# Tuning a minibinder against a bacterial YHS domain protein

The surface this binder covers is a patchwork of helices and loops on a bacterial YHS domain protein. It offers aromatic rings, small aliphatic side chains, polar groups and a little positive charge.

The target sequence: MSVSLSRRQILLGAAALSVLPNVALAKDAIFTARRGRLPVGDHFAIRGYDPVAYFDGAAMAGDDAITAEWNGVLWSFSSEANRARFIAEPEAFAPQYGGYCAWAVAQGYTAPIDPEAWRVVDNRLYLNANRSVQQRWEADIPGFIARANENWPGVLN

The 66-residue starting binder: DEEEFEEEIDEEEFEFLKKYFLRLAEENDFSFKKVVDKMSLKEVLEIMRAFFGFTNEDIKEILRER

Structure prediction before any mutation:
Amino acid sequence: MSVSLSRRQILLGAAALSVLPNVALAKDAIFTARRGRLPVGDHFAIRGYDPVAYFDGAAMAGDDAITAEWNGVLWSFSSEANRARFIAEPEAFAPQYGGYCAWAVAQGYTAPIDPEAWRVVDNRLYLNANRSVQQRWEADIPGFIARANENWPGVLN
Amino acid sequence: DEEEFEEEIDEEEFEFLKKYFLRLAEENDFSFKKVVDKMSLKEVLEIMRAFFGFTNEDIKEILRER
Repeated sequence: MSVSLSRRQILLGAAALSVLPNVALAKDAIFTARRGRLPVGDHFAIRGYDPVAYFDGAAMAGDDAITAEWNGVLWSFSSEANRARFIAEPEAFAPQYGGYCAWAVAQGYTAPIDPEAWRVVDNRLYLNANRSVQQRWEADIPGFIARANENWPGVLN
Repeated sequence: DEEEFEEEIDEEEFEFLKKYFLRLAEENDFSFKKVVDKMSLKEVLEIMRAFFGFTNEDIKEILRER
């Protein structure tokens, strides 16, 4: 369990972080992360989930052998057919807001996502940080989309 | 309830929670340092609960040990 790093350690770390303010550095336009392993592995959009599968109604982890590079990052797919669909029309399948949490962008900041917290609305893929955030977002989908659209991509700066 | 808990948190405690929350967010790739000073206590607590899974008891413990 150590959700409980010492509070003193966290406070001291927060003070050290204020010396190097985060606001001076722009965030990457596409969120990427490793699949949850700790080796020096590749970082993928959507934590290695298949962007196309969502449009068929499923959140599916991709296969490390089935990948493509688009917009400077790696994408992984659960089938060669889905890879081909993405390559033919990548903007149709890529998640909105660079694959950052849609609810967070509506609030004016970026946050990482859970690939299982997803929804396709009007043929666009939206991801959220977790199921709890997804439920908050689903309470006013048009409102949060409108707010996120106003903040994106300016929120990256 | 959550509204009663919010009323138990004074201004000094709220400032501490904002600093604690900023630290967590930066360690987890959030980018909200510019907006944190504009956040209400309700917003900070909702984010701590929603993104990080904190309960009110967790938050009380954080405050106790500051």

Every structure and binding effect described here is inferred by computation, and none has been observed in an experiment. Each mutant is built on the current lead, the best design so far, and compared with it. The starting design is the first lead, although the modelling cannot place it on the target with confidence.

## R to Q at position 23, S to K at position 31, E to I at position 61

Together, these three mutations are predicted to diminish binding. They remove a positive charge from the binder's second helix, add one to a loop, and replace an acid in the fourth helix with a hydrophobic side chain. Neither this mutant nor its parent has a reliable placement, so contacts cannot explain the result. The starting design stays.

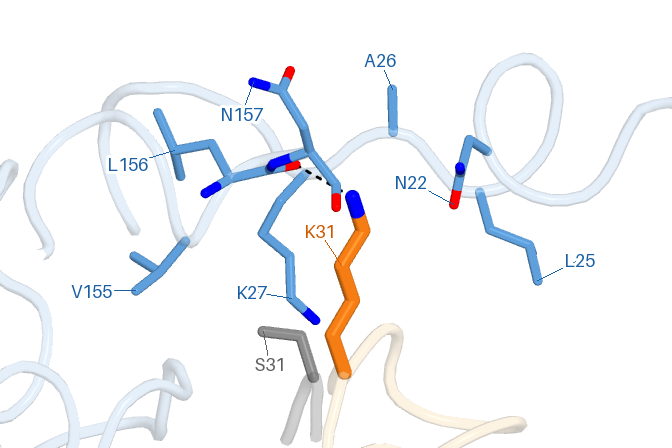
S to K at binder position 31 near target K27, V155 and N157, with the old side chain in gray, the new one in orange and target residues in blue. Here and below, any dashes link polar atoms that lie close in one sampled model; some don't hold up in repeat predictions, and the text doesn't count them.

## A to L at position 50

Leucine at this spot in the binder's third helix is predicted to be helpful. The alanine version has no dependable pose, but L50 settles against target W103, S132 and V133, and its backbone forms a hydrogen bond with target N130. A larger nonpolar side chain plausibly helps this early design find a seat on the tryptophan and valine. The mutant becomes the current lead.

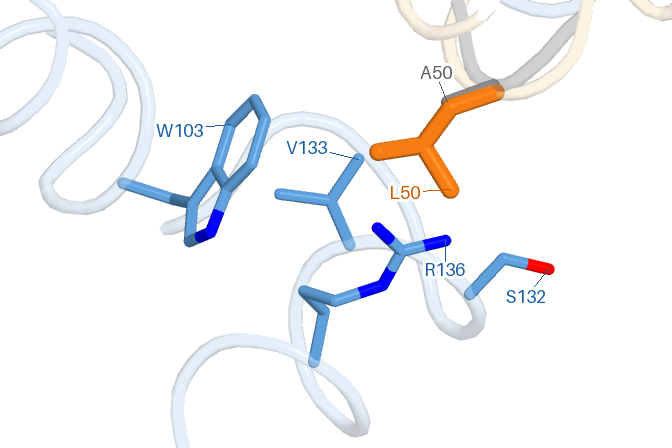
A to L at binder position 50 beside target W103, S132, V133 and R136, with the old binder laid onto the new pose.

## F to M at position 51

Predicted affinity rises with methionine at the next position along the helix. The phenylalanine lies against target C101, W103, Y109, A129 and V133, and methionine keeps all of these except C101. Elsewhere, binder F30 gains contact with target Y109. A flexible hydrophobic side chain may let this particular design settle more comfortably, though the contacts show no general advantage over the ring. M51 is carried forward.

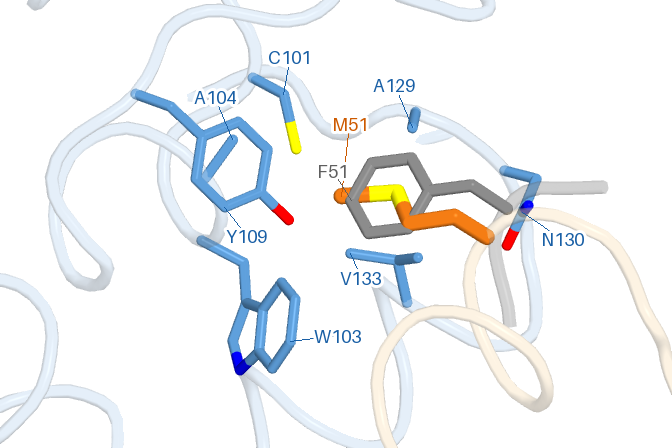
F to M at binder position 51 among target C101, W103, Y109, A129 and V133.

## F to Y at position 30, S to D at position 31, E to D at position 46

This combination is predicted to be very harmful, and the mutant can no longer be placed with confidence. In the current lead, binder F30 rests on target Y109, A111 and P112. Its loop neighbor S31 hydrogen-bonds to target T110, both backbone to backbone and through its hydroxyl. On the third helix, binder E46 touches target W103 and forms a salt bridge with R136.

The mutations add a hydroxyl to a packed ring, turn a hydrogen-bond donor into an acid and shorten a charged side chain. Any of these could contribute, and this mutant cannot separate them. All three are dropped.

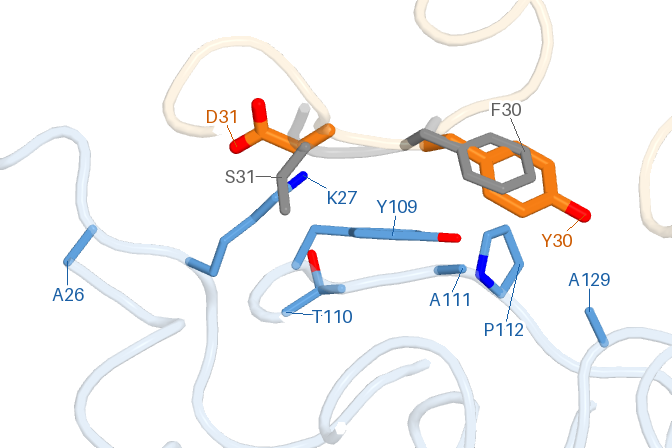
F to Y at binder position 30 and S to D at position 31, near target K27, Y109, T110, A111 and P112.

## I to H at position 47

Histidine here is predicted to boost binding greatly. The isoleucine, on the binder's third helix, makes only nonpolar contact with target W103 and Y109. H47 keeps both partners, reaches Q107 and adds a hydrogen bond to Y109, while binder M39 loses touch with that tyrosine.

A tyrosine offers a hydroxyl as well as a ring, and isoleucine has no polar atom to pair with it. The gain probably comes from a side chain that can both nestle beside the aromatics and form a hydrogen bond. H47 joins the current lead.

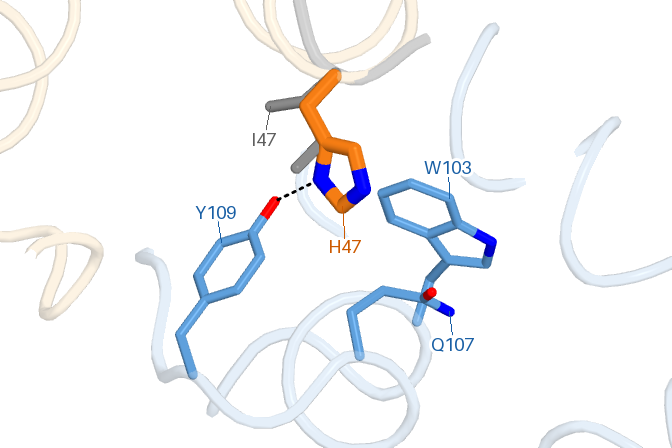
I to H at binder position 47 next to target W103, Q107 and Y109.

## S to D at position 31

Made alone, this loop mutation is predicted to be harmful. Aspartate still touches target K27 and keeps the backbone-to-backbone hydrogen bond with T110, but the serine's side-chain bonds to that threonine disappear. Binder H47 also loses target Q107, and binder M51 loses A104. Unlike a hydroxyl, a charged carboxylate cannot donate a hydrogen bond, which may account for the cost in this version of the loop. Serine stays for now.

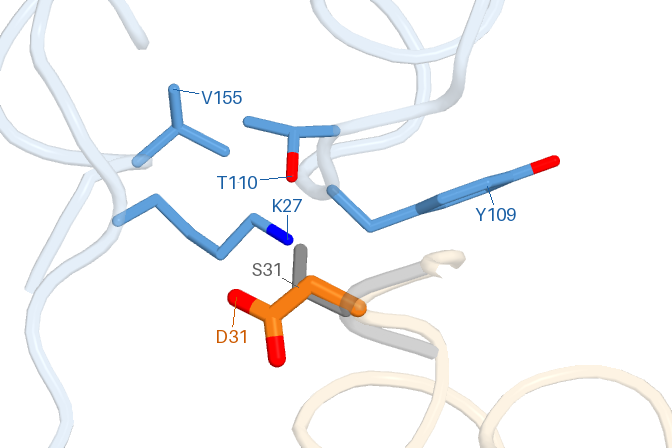
S to D at binder position 31 with target K27, Y109 and T110.

## F to I at position 30

Predicted affinity goes up when this loop residue trades its ring for a branched aliphatic side chain. I30 holds on to target Y109 and A111 but gives up P112, which binder D29 now touches. Binder M51 gains target A111 while losing A104 and a backbone hydrogen bond to N130, and binder S31 moves off K27.

With gains and losses on both sides, the cause is uncertain. A more compact side chain may let the loop and helix share the surface around A111. The mutant takes over as the current lead.

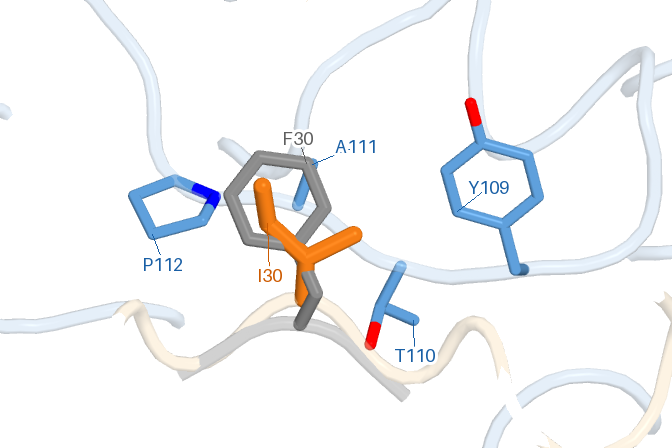
F to I at binder position 30 beside target Y109, T110, A111 and P112.

## S to D at position 31, F to I at position 32, M to F at position 51

As a set, these mutations are predicted to boost binding. Binder D31 again gives up the side-chain bonds to target T110, keeps the backbone one and picks up contact with K27. I32 leans on target Y109 as the phenylalanine did. The restored F51 meets the same target residues as the methionine: W103, Y109, A111, A129 and V133. Binder E46 now lies against target R136, while binder V35 and H47 lose G108 and Q107, respectively.

The contacts offer no clear explanation, and no single mutation can take the credit. All three are carried forward, including an aspartate that was unfavorable alone in an earlier design.

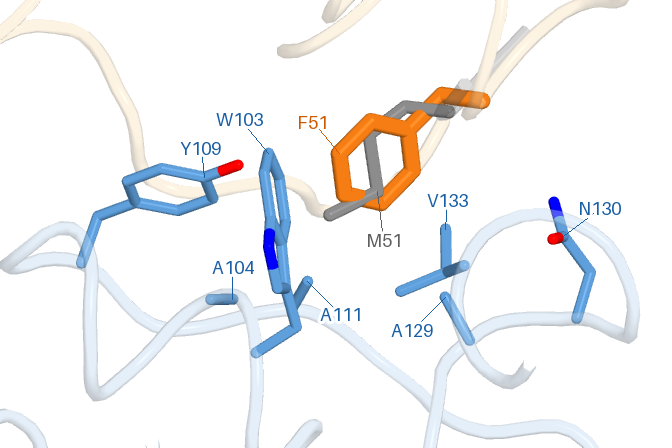
M to F at binder position 51 among target W103, Y109, A111, A129 and V133.

## F to S at position 51

With serine in this position, predicted affinity falls. Binder F51 spans target W103, Y109, A111, A129 and V133, whereas S51 only grazes N130. Binder E46 also stops packing against target R136. A small polar side chain is probably a poor match for such a hydrophobic patch, and F51 is retained.

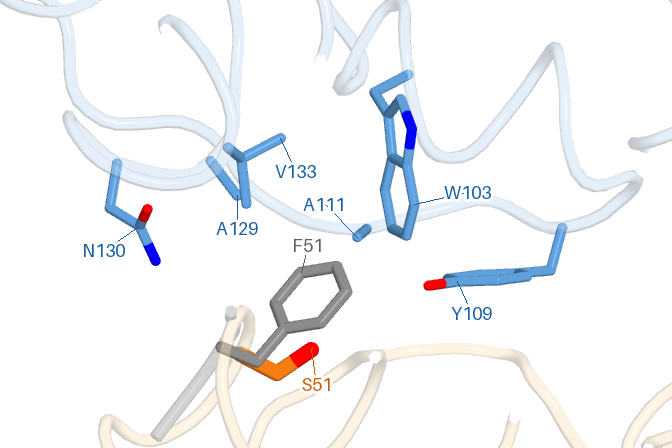
F to S at binder position 51, with target W103, Y109, A111, A129, N130 and V133.

## D to G at position 29

Removing this side chain is predicted to be harmless, though it brings no gain. Binder D29 rests on target P112, and glycine merely brushes T110, A111 and P112. An acid has no charge to pair with on a proline, so that contact seems to be worth little. The current lead is unchanged.

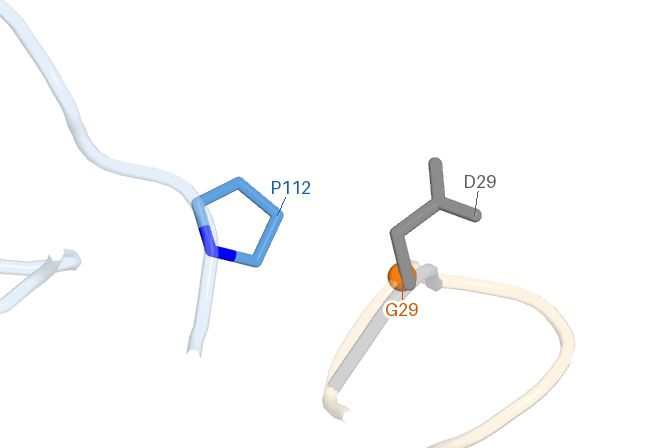
D to G at binder position 29 next to target P112.

## K to V at position 34

Predicted affinity holds about steady after this loop mutation. Binder K34 hydrogen-bonds to the backbone of target V155 and N157, while valine makes no lasting contact. Meanwhile, binder D31 gains a salt bridge with target K27. That may offset the loss, or the lysine's bonds may contribute little in competition with water. K34 stays.

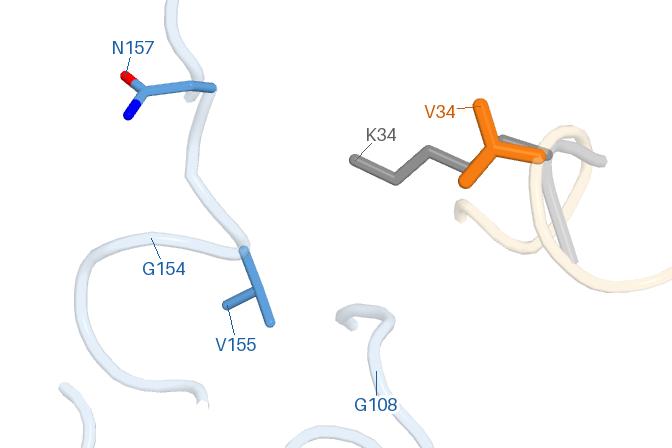
K to V at binder position 34 near target G108, V155 and N157.

## F to W at position 51

The larger ring is predicted to diminish binding. Binder W51 forms a hydrogen bond with target Y109 and still lies against Y109, A111 and A129, but it loses the phenylalanine's contacts with W103 and V133. Tryptophan may be too bulky to sit well here, and its new hydrogen bond does not appear to compensate. The mutation is discarded.

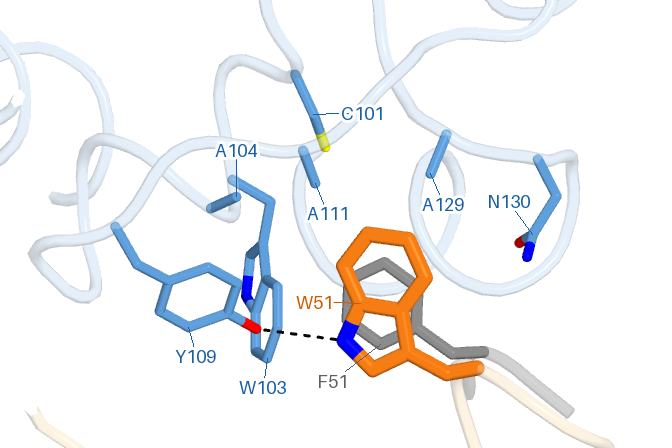
F to W at binder position 51 among target W103, Y109, A111 and A129.

## F to M at position 51

This time, methionine is predicted to be neutral. It covers target W103, Y109, A129 and V133, missing only A111 from the phenylalanine's partners. Binder H47 regains target Q107, and binder E46 no longer lies against R136.

The same swap was favorable earlier, so its value seems to depend on the surrounding design. The tie also suggests that restoring F51 was not, by itself, what improved the triple mutant. The current lead keeps phenylalanine.

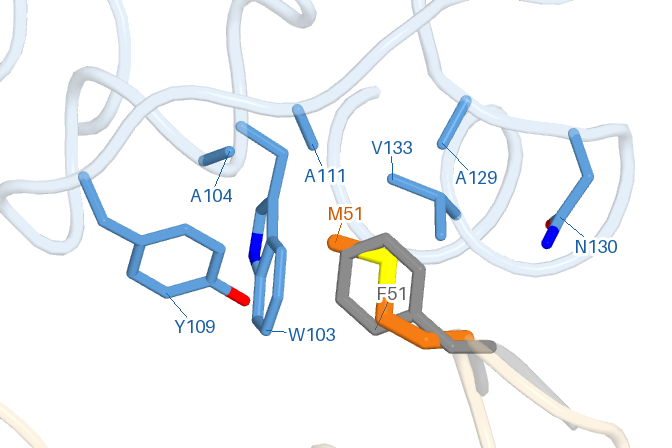
F to M at binder position 51 beside target W103, Y109, A111, A129 and V133.

## V to I at position 35

One extra carbon in the loop leaves predicted affinity essentially where it was. Valine and isoleucine both rest against target Y109, and the longer side chain finds no new partner. Either appears adequate, and V35 remains.

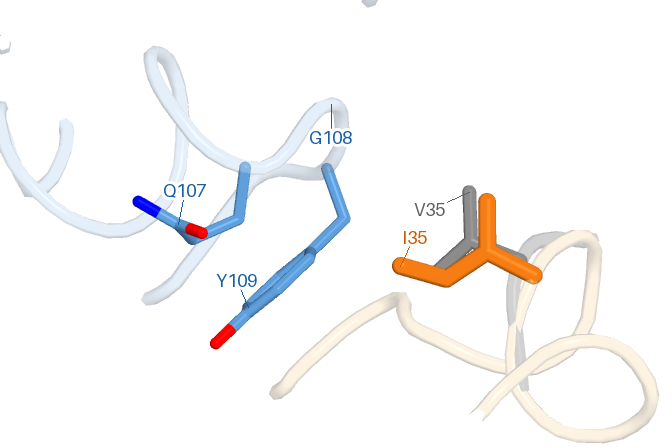
V to I at binder position 35 near target Q107, G108 and Y109.

## H to N at position 47

Asparagine is predicted to be a harmless substitute. It preserves the contact with target W103 and the hydrogen bond to Y109. It does not pack against the tyrosine as histidine does, but binder M39 now makes that contact.

Histidine and asparagine share a hydrogen bond that isoleucine cannot form, which suggests that this bond matters more than having a ring. With no improvement, H47 stays.

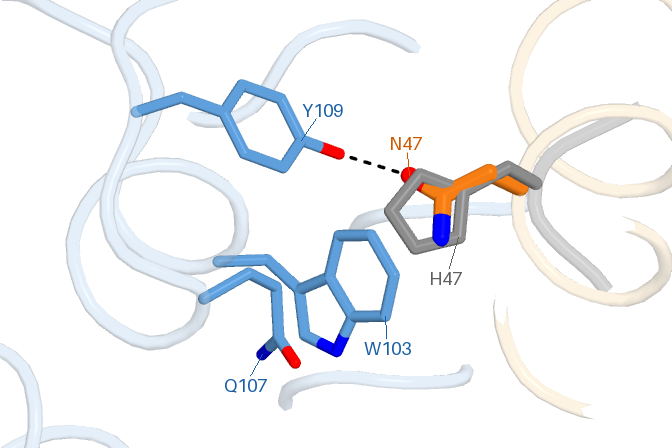
H to N at binder position 47 with target W103, Q107 and Y109.

## F to L at position 51

Leucine is predicted to make little difference to binding. Yet binder L51 shows only a backbone hydrogen bond to target N130, with none of the phenylalanine's steady packing, and binder E46 stops packing against R136. The contacts do not explain the tie. Leucine does resemble phenylalanine and methionine in being hydrophobic and of moderate size, but no particular set of contacts can be called essential here. F51 is kept.

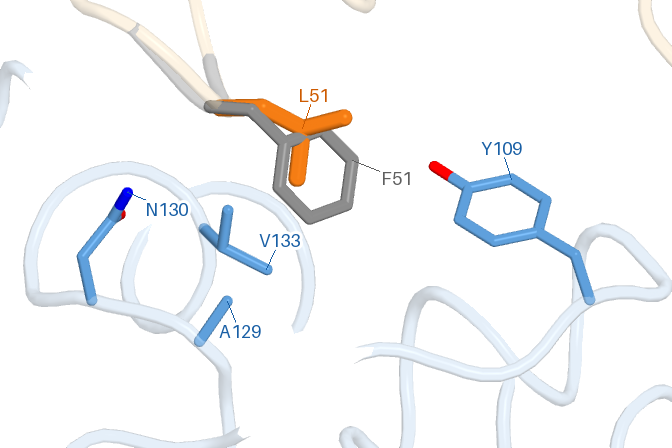
F to L at binder position 51 near target Y109, A129, N130 and V133, with the old binder laid onto the new pose.

## L to A at position 50

Predicted affinity hardly moves on returning to the original alanine. In the current lead, binder L50 touches target W103, S132 and R136, with a backbone hydrogen bond to N130. A50 still reaches W103 and R136, and its backbone bonds to both N130 and S132.

Leucine was favorable while the binder lacked a settled pose. With the rest of the interface developed, its bulk seems dispensable. The tie leaves L50 in place.

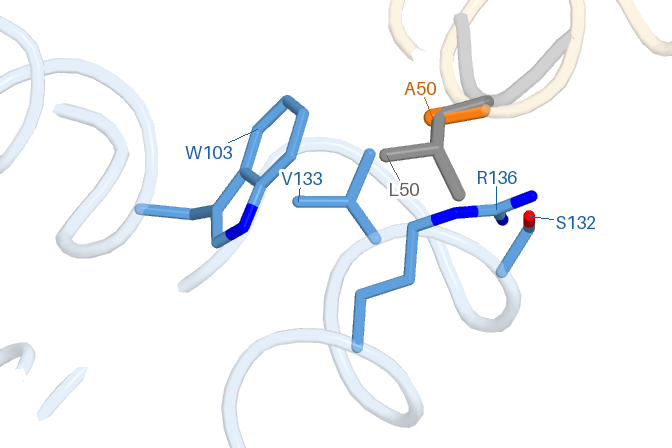
L to A at binder position 50 beside target W103, S132, V133 and R136.

## E to D at position 46

Shortening this acid is predicted to be harmless. Binder D46 keeps the salt bridge with target R136 but loses the glutamate's packing against it, while binder L50 gains target V133. Charge appears to matter more than length here. This hints that D46 was not the main problem in the earlier triple mutant that contained it, although the background differs. E46 is retained.

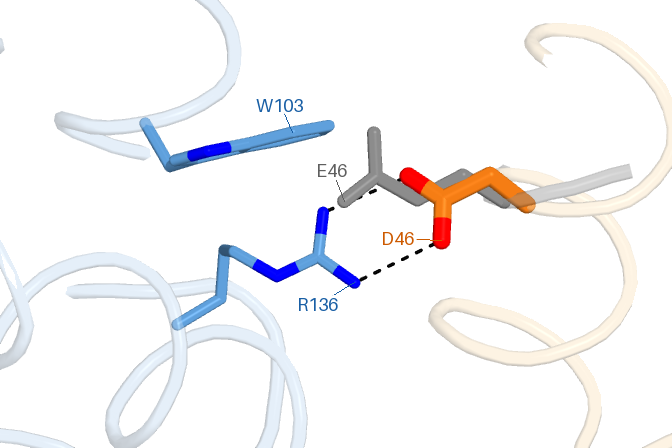
E to D at binder position 46 with target W103 and R136.

## The final design

The best design overall is the mutant that combined S to D at position 31, F to I at position 32 and M to F at position 51.

Its sequence: DEEEFEEEIDEEEFEFLKKYFLRLAEENDIDIKKVVDKMSLKEVLEHMRLFFGFTNEDIKEILRER

It differs from the start at I30, D31, I32, H47 and L50, with position 51 back at its original phenylalanine. It is predicted to bind far better than the starting design, and its interface is modelled with confidence.

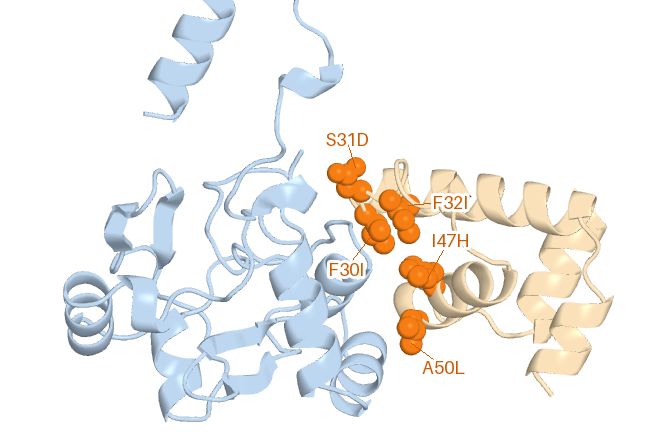
The whole final complex, with the target in pale blue, the binder in pale orange and the side chains that differ from the start as orange spheres.

## What this target wants from a binder

The predictions favor a binder that gathers a loop and a helix around target Y109 and W103. On the helix, position 47 does best with a side chain that can hydrogen-bond to Y109 while touching W103, such as histidine or asparagine. Position 51 favors a medium-sized hydrophobic residue: phenylalanine, methionine or leucine. Position 50 lies against W103 and takes leucine or, in the developed interface, alanine. Either acid at position 46 can pair with target R136.

In the loop, the favored design sets compact hydrophobic side chains at positions 30, 32 and 35 against target Y109, with isoleucine preferred to phenylalanine at 30. Position 31 supplies a backbone hydrogen bond to target T110, and its best side chain appears to depend on the rest of the design. Positions 29 and 34 look forgiving.

The predictions argue against isoleucine at position 47 and against serine or tryptophan at position 51. They also call for caution with aspartate at position 31 on its own, and with tyrosine at position 30, which was tried only in a combination that lost its reliable pose.